The target is an HTH deoR-type domain-containing protein from Bacillales.

Target sequence: MLPIERKKQILTWLQKVDFLRVTEISKRLNVSEMTVYRDVAALVKEGKVLKTSNGIAVAGATADFQGCVYCAKPIHTRLTVQLILTDDQIEQTCCMHCALLRYSKIEFKVAQLICQDFLTDTTINAKKATFLIDSTAQINCCRPEVLPFASQPQAQQFQYGFGGQLMLFDEALIELKQAMTGQACRH

Starting minibinder: QTELEEAEDNMDEALALKHKYLDLYYEATDAGDKAKAKASWAKSREQVYLYNVQEKRYDRLKREQQ

A model of the two together, with the target as the first chain:
Amino acid sequence: MLPIERKKQILTWLQKVDFLRVTEISKRLNVSEMTVYRDVAALVKEGKVLKTSNGIAVAGATADFQGCVYCAKPIHTRLTVQLILTDDQIEQTCCMHCALLRYSKIEFKVAQLICQDFLTDTTINAKKATFLIDSTAQINCCRPEVLPFASQPQAQQFQYGFGGQLMLFDEALIELKQAMTGQACRH
Amino acid sequence: QTELEEAEDNMDEALALKHKYLDLYYEATDAGDKAKAKASWAKSREQVYLYNVQEKRYDRLKREQQ
Repeated sequence: MLPIERKKQILTWLQKVDFLRVTEISKRLNVSEMTVYRDVAALVKEGKVLKTSNGIAVAGATADFQGCVYCAKPIHTRLTVQLILTDDQIEQTCCMHCALLRYSKIEFKVAQLICQDFLTDTTINAKKATFLIDSTAQINCCRPEVLPFASQPQAQQFQYGFGGQLMLFDEALIELKQAMTGQACRH
Repeated sequence: QTELEEAEDNMDEALALKHKYLDLYYEATDAGDKAKAKASWAKSREQVYLYNVQEKRYDRLKREQQ
């Protein structure tokens, strides 16, 4: 089988699966893994695939994907936070936990930090919000969980039911930096 | 190495590379190097995608193990 024919076959398989292992490609084509790595290198150079140490995925799919800039989780929930940068670029995180950690890395570049009140879904300036941290509500998988509130009395009512600590922005930022030193959010 | 462990390792690598390319993006932005900033941002987004591919794979393999 010619190299061009092997590369076409690999791309055809990637139309049906999200990820294809080098060992599986080698087995299906009955060629060495070294030959597969060479074919993959050519496909990467052509911009058709992305590779890991042990397999490949289709490159073009990234145009349709949105994820949290910090943890890569989907950002389709009402917990989504926007970081509006001083150059008018916008970054999004899946929740306030990731937003605080992202902010801690780029704070001098952030012009606005926008989140939604957890109970009412109203847009609020995160720097003026009350946060309930490490409650047992388990709204998402980022730990410690950070829930934003526009109203401190409502945050306190939620705290009575689900526990956690109430903090303002600067306190929450310090708390998250200490808790997550050296460890990226993983979910 | 099991296929489940492979998927987990691939997620860890993708996350680390995402952060590396984001750091390069902000470094390039501070330096005014728009070409490097654009390339680094694109590479960070590729790693986000790869992470999600491996997470989906991990979840499937975990269910098959049960």

All structures and binding effects described here are computed, not measured.

The first mutant, K18M, replaces a lysine on the binder's first helix that only grazes the target's Cys71 and Ala72. It ranks higher than the starting design and becomes the incumbent, the design to beat. Met18 settles against target residues Val69, Tyr70 and Ala72, a largely nonpolar stretch of loop that probably prefers a flexible, greasy side chain to a charged one.

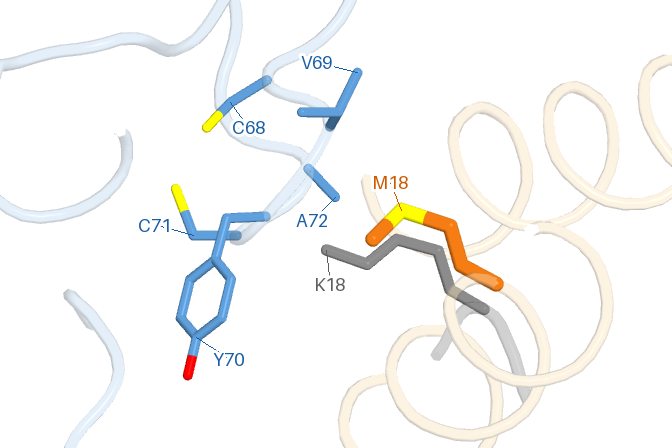
K18M beside target Val69, Tyr70 and Ala72, with the old side chain in gray, the new one in orange and target residues in blue. Only one of the repeated predictions is pictured each time, with dashes for its possible hydrogen bonds; the text follows the consensus of the predictions, so the two can differ.

N10D alters a first-helix asparagine that rests on the target's Thr52 and hydrogen-bonds to its Asn54. The mutation is predicted to be tolerated, with no real gain, so the incumbent stays. Asp10 touches and hydrogen-bonds to both residues, suggesting that a similarly shaped polar group can do much the same job.

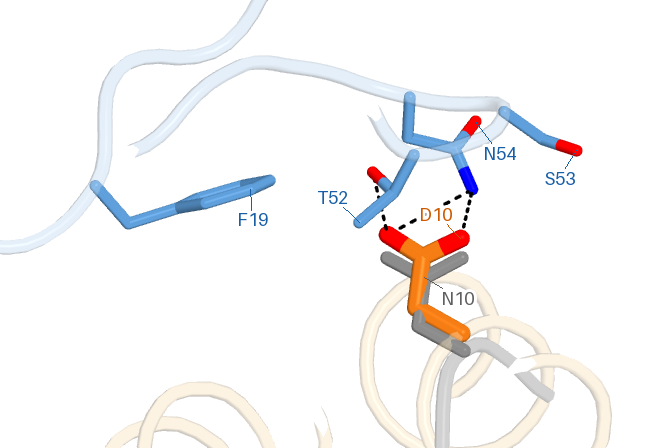
N10D near target Thr52, Ser53 and Asn54.

On the binder's second helix, Y49R swaps out a tyrosine lying against the target's Ala61, Thr62 and Phe65. This mutant ranks lower. Arg49 reaches instead to target Leu50 and Gly60 and hydrogen-bonds to the backbone of Val58, while the binder's Tyr26 loses its hold on target Arg102. The new contacts apparently do not repay the lost aromatic packing.

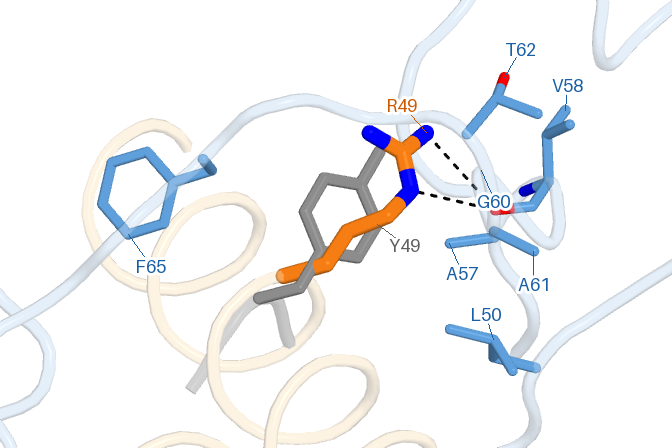
Y49R among target Leu50, Val58, Thr62 and Phe65.

Y49H puts a smaller ring in place of the same tyrosine, next to target Ala61, Thr62 and Phe65. It too is predicted to be damaging. His49 keeps Phe65 and picks up the target's Leu50 and Val58 backbone, but lets go of Ala61 and Thr62. Nearby, binder residues Val48 and Asn52 lose contacts with target Ala72. Tyrosine may seat this part of the helix better than either replacement.

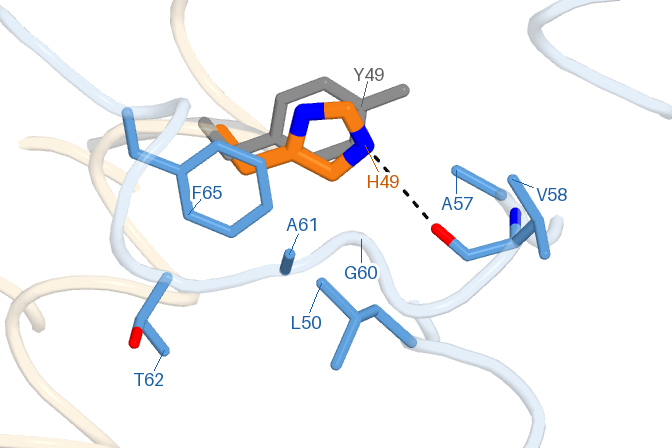
Y49H with target Leu50, Val58, Thr62 and Phe65.

H19E/Y49R pairs the arginine substitution with a change to binder His19, which leans on the target's Tyr70 and hydrogen-bonds to its backbone. The double mutant ranks far lower. Glu19 only skims Tyr70, Arg49 again abandons the tyrosine's partners, and the binder shifts on the target. Losing both footholds at once is a plausible cause, although H19E is not tested alone.

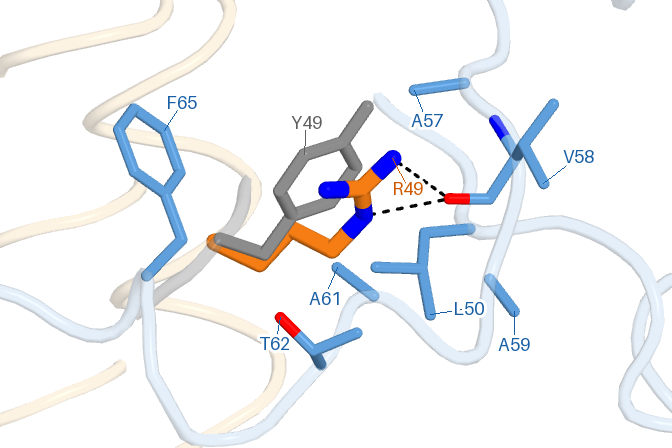
Y49R from the double mutant, with target Leu50, Val58 and Phe65.

E6K reverses the charge of a first-helix glutamate that forms a salt bridge with the target's Arg21 and touches its Asn54. The change is predicted to be severely damaging. No reliable bound arrangement emerges, so there are no new contacts to read. A reasonable guess is that attraction to Arg21 has turned into repulsion.

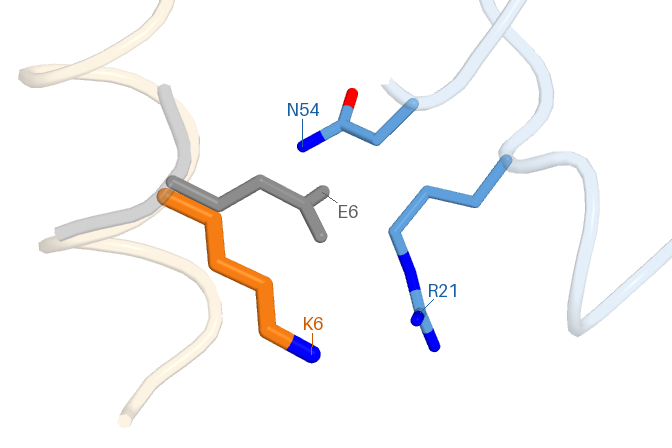
E6K alongside target Arg21 and Asn54.

V53I slightly enlarges a second-helix valine that sits against the target's Asp18 and Phe19. The ranking is essentially unchanged, and valine stays. Ile53 meets the same residues, so its extra carbon seems to find nothing new to do.

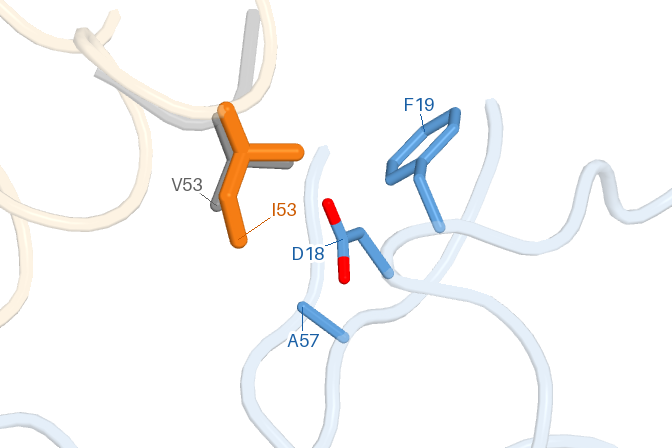
V53I next to target Asp18 and Phe19.

T29D/E46H changes both helices: binder Thr29 brushes the target's Asp87, and binder Glu46 rests on the target's Leu50. Together the mutations rank lower. His46 keeps Leu50 and adds target Thr62, but Asp29 brings a negative charge close to Asp87. That repulsion is a natural suspect, though the two effects cannot be separated.

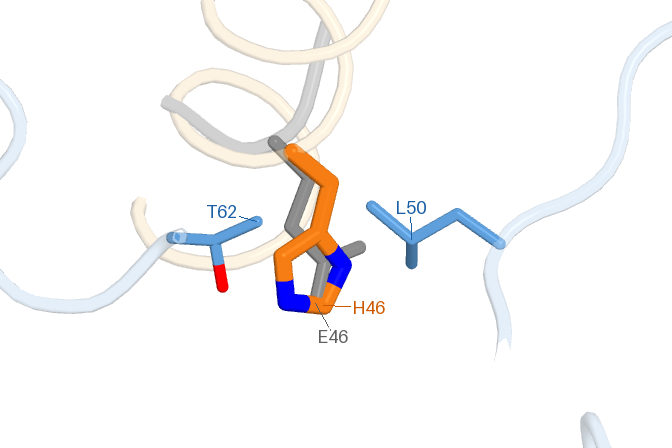
E46H beside target Leu50 and Thr62.

R57W replaces a second-helix arginine that lies against the target's Phe19, close to the like charge of its Arg21. The swap is predicted to be damaging. Trp57 touches both residues and removes the apparent charge conflict, so the contacts do not explain the drop.

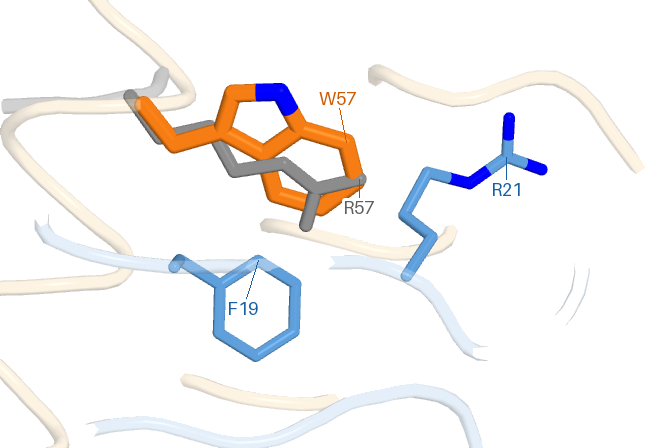
R57W with target Phe19 and Arg21.

D30G removes a first-helix side chain that makes a salt bridge with the target's Lys109. The mutant ranks below the incumbent. Gly30 has no lasting contact with the target. The missing charge pair is the likely cost, and glycine's tendency to loosen helices may add to it.

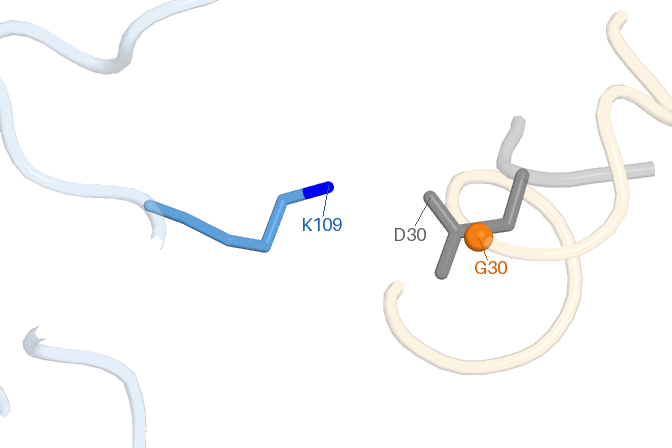
D30G near target Lys109.

E8R/E55N replaces two binder glutamates, both in salt bridges: Glu8 with the target's Arg186, and Glu55 with its Lys73. The pair is predicted to be advantageous and joins K18M in the incumbent. Asn55 touches and hydrogen-bonds to His187, the target's last residue, which Arg8 only just reaches. It is not evident from the contacts why giving up the salt bridges helps, and neither mutation can be credited alone.

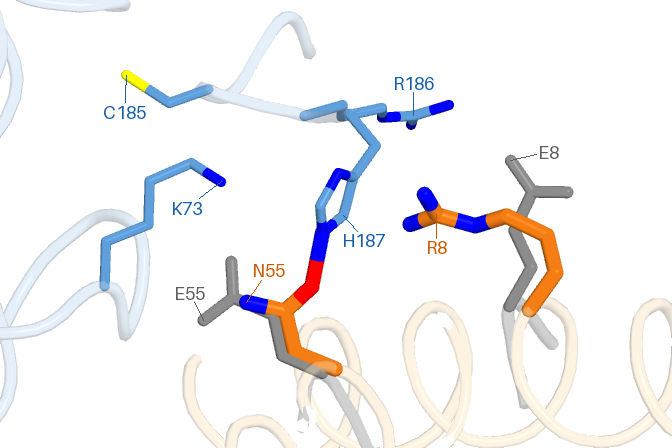
E8R/E55N with target Lys73, Arg186 and His187.

R57Y returns to the binder arginine beside target Phe19 and Arg21, this time with a smaller aromatic than tryptophan. It ranks lower than the new incumbent. Tyr57 contacts both residues, as Trp57 did, and again there is no obvious structural reason for the loss. Perhaps a flexible, polar chain suits this spot better than a rigid ring.

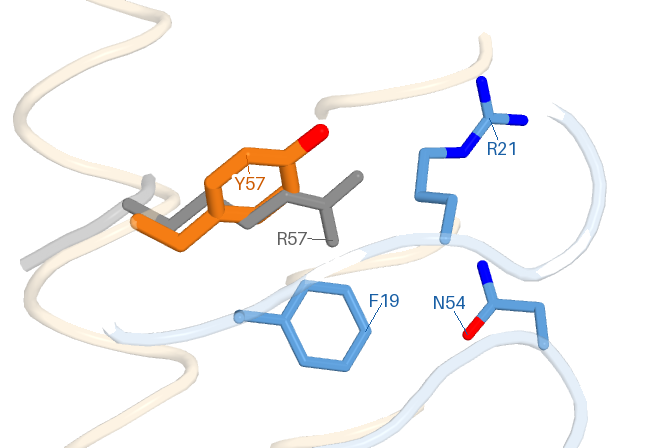
R57Y near target Phe19, Arg21 and Asn54.

N55T changes the newly installed asparagine, the one hydrogen-bonded to the target's His187. Threonine is predicted to be tolerated, and the incumbent is kept. Thr55 makes no persistent contact with the target, which suggests that the bond to His187 is not the source of the earlier gain.

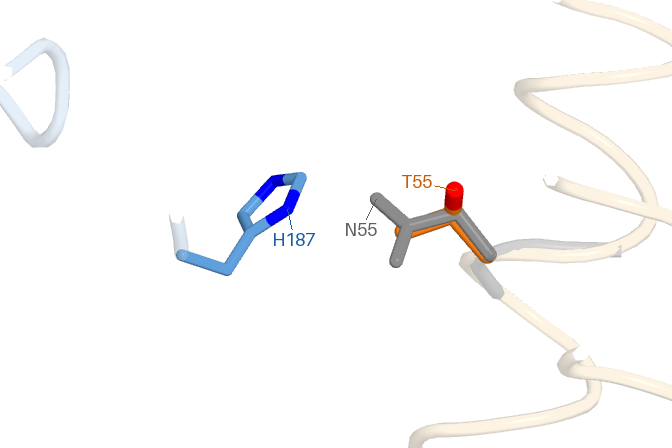
N55T beside target His187.

Y26D puts a small acid in place of a well-connected tyrosine on the first helix. Tyr26 lies against the target's Leu85, Arg102, Ile106 and Lys109 and hydrogen-bonds to its Glu91 and Arg102. The mutant ranks far higher and takes over as the incumbent. Asp26 forms salt bridges with Arg102 and Lys109, plus a backbone hydrogen bond with Lys109, and the binder's Asp23 now pairs with target Lys105. This positively charged face of a target helix appears to value complementary charge well above aromatic bulk.

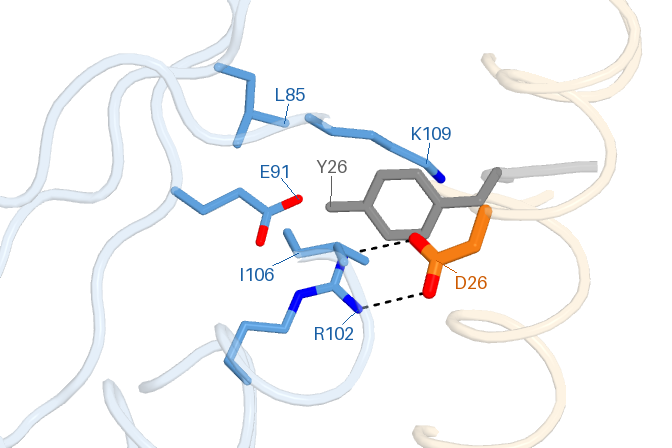
Y26D among target Leu85, Glu91, Arg102, Ile106 and Lys109.

N10D/Q54N revisits binder Asn10, next to target Thr52 and Asn54, and shortens binder Gln54, which touches target Phe19. The result ranks about level with the incumbent and is not carried forward. Asp10 bonds as it did before, and the binder's new Asn54 still reaches Phe19. Hydrogen bonds also appear from binder Glu13 to target Ser53 and from binder Tyr25 to target Gln89. They may add little because such bonds must compete with water.

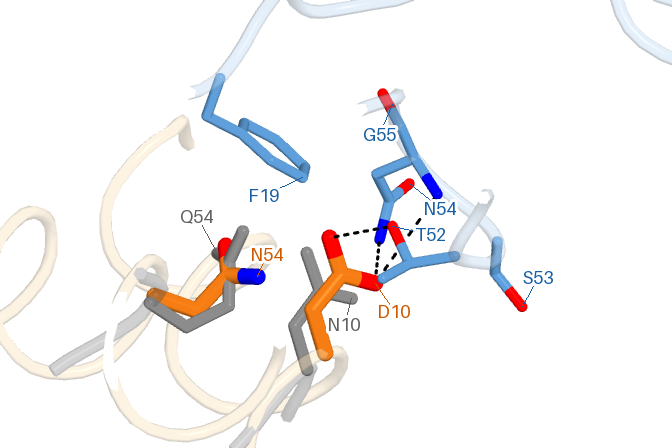
N10D/Q54N with target Phe19, Thr52, Ser53 and Asn54.

In Y25H/Q54L, one mutation replaces binder Tyr25, which lightly brushes target Leu85, Gln89, Glu91 and Arg102, and the other replaces the glutamine on target Phe19. The combination is predicted to be tolerated, leaving the incumbent in place. His25 hydrogen-bonds to Gln89, and Leu54 spans target Phe19 and Thr52. Those gains may be offset elsewhere, as binder Asp26 loses its salt bridge to target Lys109 and binder Val53 comes away from Phe19.

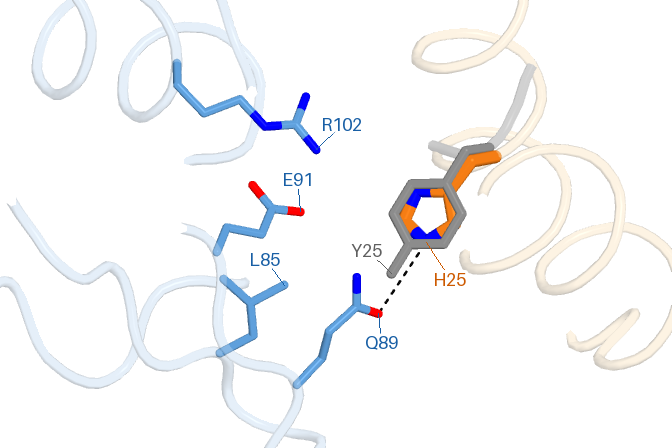
Y25H near target Leu85, Gln89, Glu91 and Arg102.

N10E/Q65N changes the binder asparagine at target Thr52 and Asn54, along with a glutamine near the binder's end that has no regular partner. The ranking hardly moves, and neither mutation is kept. Glu10 hydrogen-bonds to Thr52 and the backbone of Asn54, while binder Asn65 remains unengaged. This patch of the target seems to accept polar side chains of different lengths.

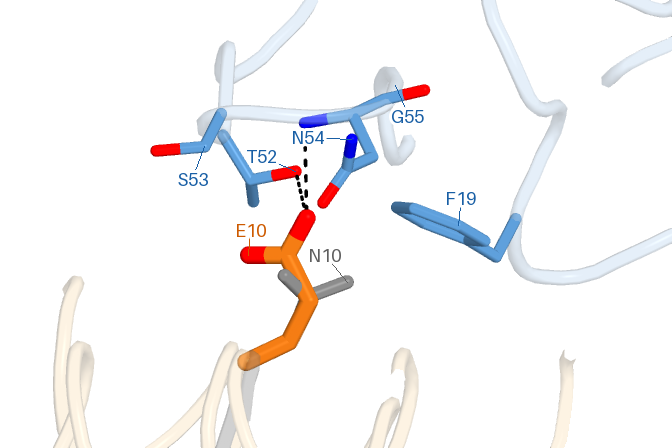
N10E beside target Thr52, Ser53 and Asn54.

M18W/R57D enlarges the binder methionine nestled against target Val69, Tyr70 and Ala72, and reverses the charge of the binder arginine beside target Phe19 and Arg21. This pair is predicted to be strongly damaging. Asp57 gains a salt bridge to Arg21 but gives up Phe19. Trp18 meets target Tyr70 and Cys71 while losing Val69 and Ala72, and the binder's Trp41, Val48 and Asn52 also shed contacts. An oversized ring, the loss of Phe19, or both could be responsible.

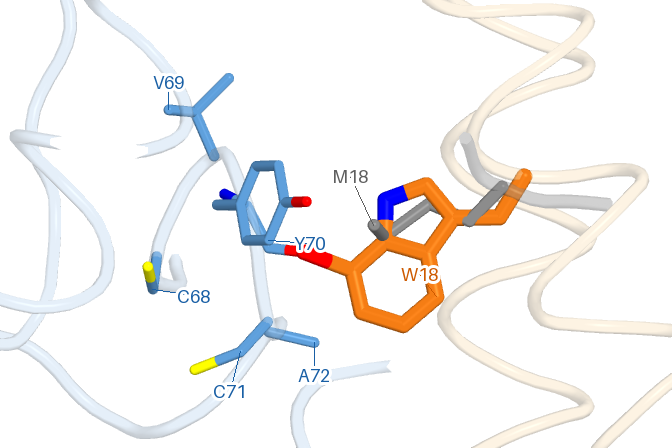
M18W against target Val69, Tyr70, Cys71 and Ala72.

The best design overall is E8R/K18M/Y26D/E55N. It ranks far higher than the starting minibinder, and its interface is predicted with confidence.

Final sequence: QTELEEARDNMDEALALMHKYLDLYDEATDAGDKAKAKASWAKSREQVYLYNVQNKRYDRLKREQQ

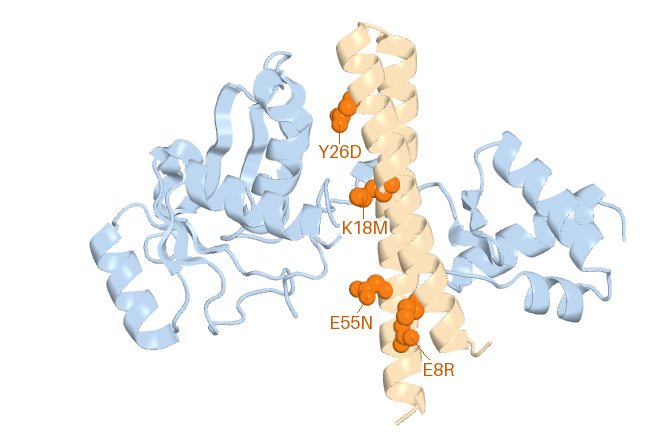
The final complex, with the target in pale blue, the binder in pale orange and the side chains that differ from the start as orange spheres.

The predictions most clearly favor acidic side chains facing the target's Arg102, Lys105 and Lys109. The binder supplies Asp23, Asp26 and Asp30 along one face of its first helix: introducing Asp26 brings the largest gain, and replacing Asp30 with glycine is a setback. Near the other end of that helix, the models favor keeping Glu6 opposite target Arg21, where a lysine fares very badly.

On the target's less polar surfaces, the predictions favor a good fit over sheer size. That means methionine at binder position 18 against target Val69, Tyr70 and Ala72, probably with His19 kept beside it, and tyrosine rather than arginine or histidine at position 49 against target Thr62 and Phe65. Binder Arg57 is best left on target Phe19 despite the nearby positive charge, since both aromatic replacements rank lower. Arg8 and Asn55 are favored as a pair, though threonine serves about as well at 55.

There is more freedom at binder position 10, which accepts asparagine, aspartate or glutamate, and at positions 53 and 54, where modest changes leave predicted binding about the same. Tryptophan at 18, glutamate at 19 and aspartate at 29 or 57 appear only in double mutants that rank lower, so the predictions counsel against them without establishing the cost of each.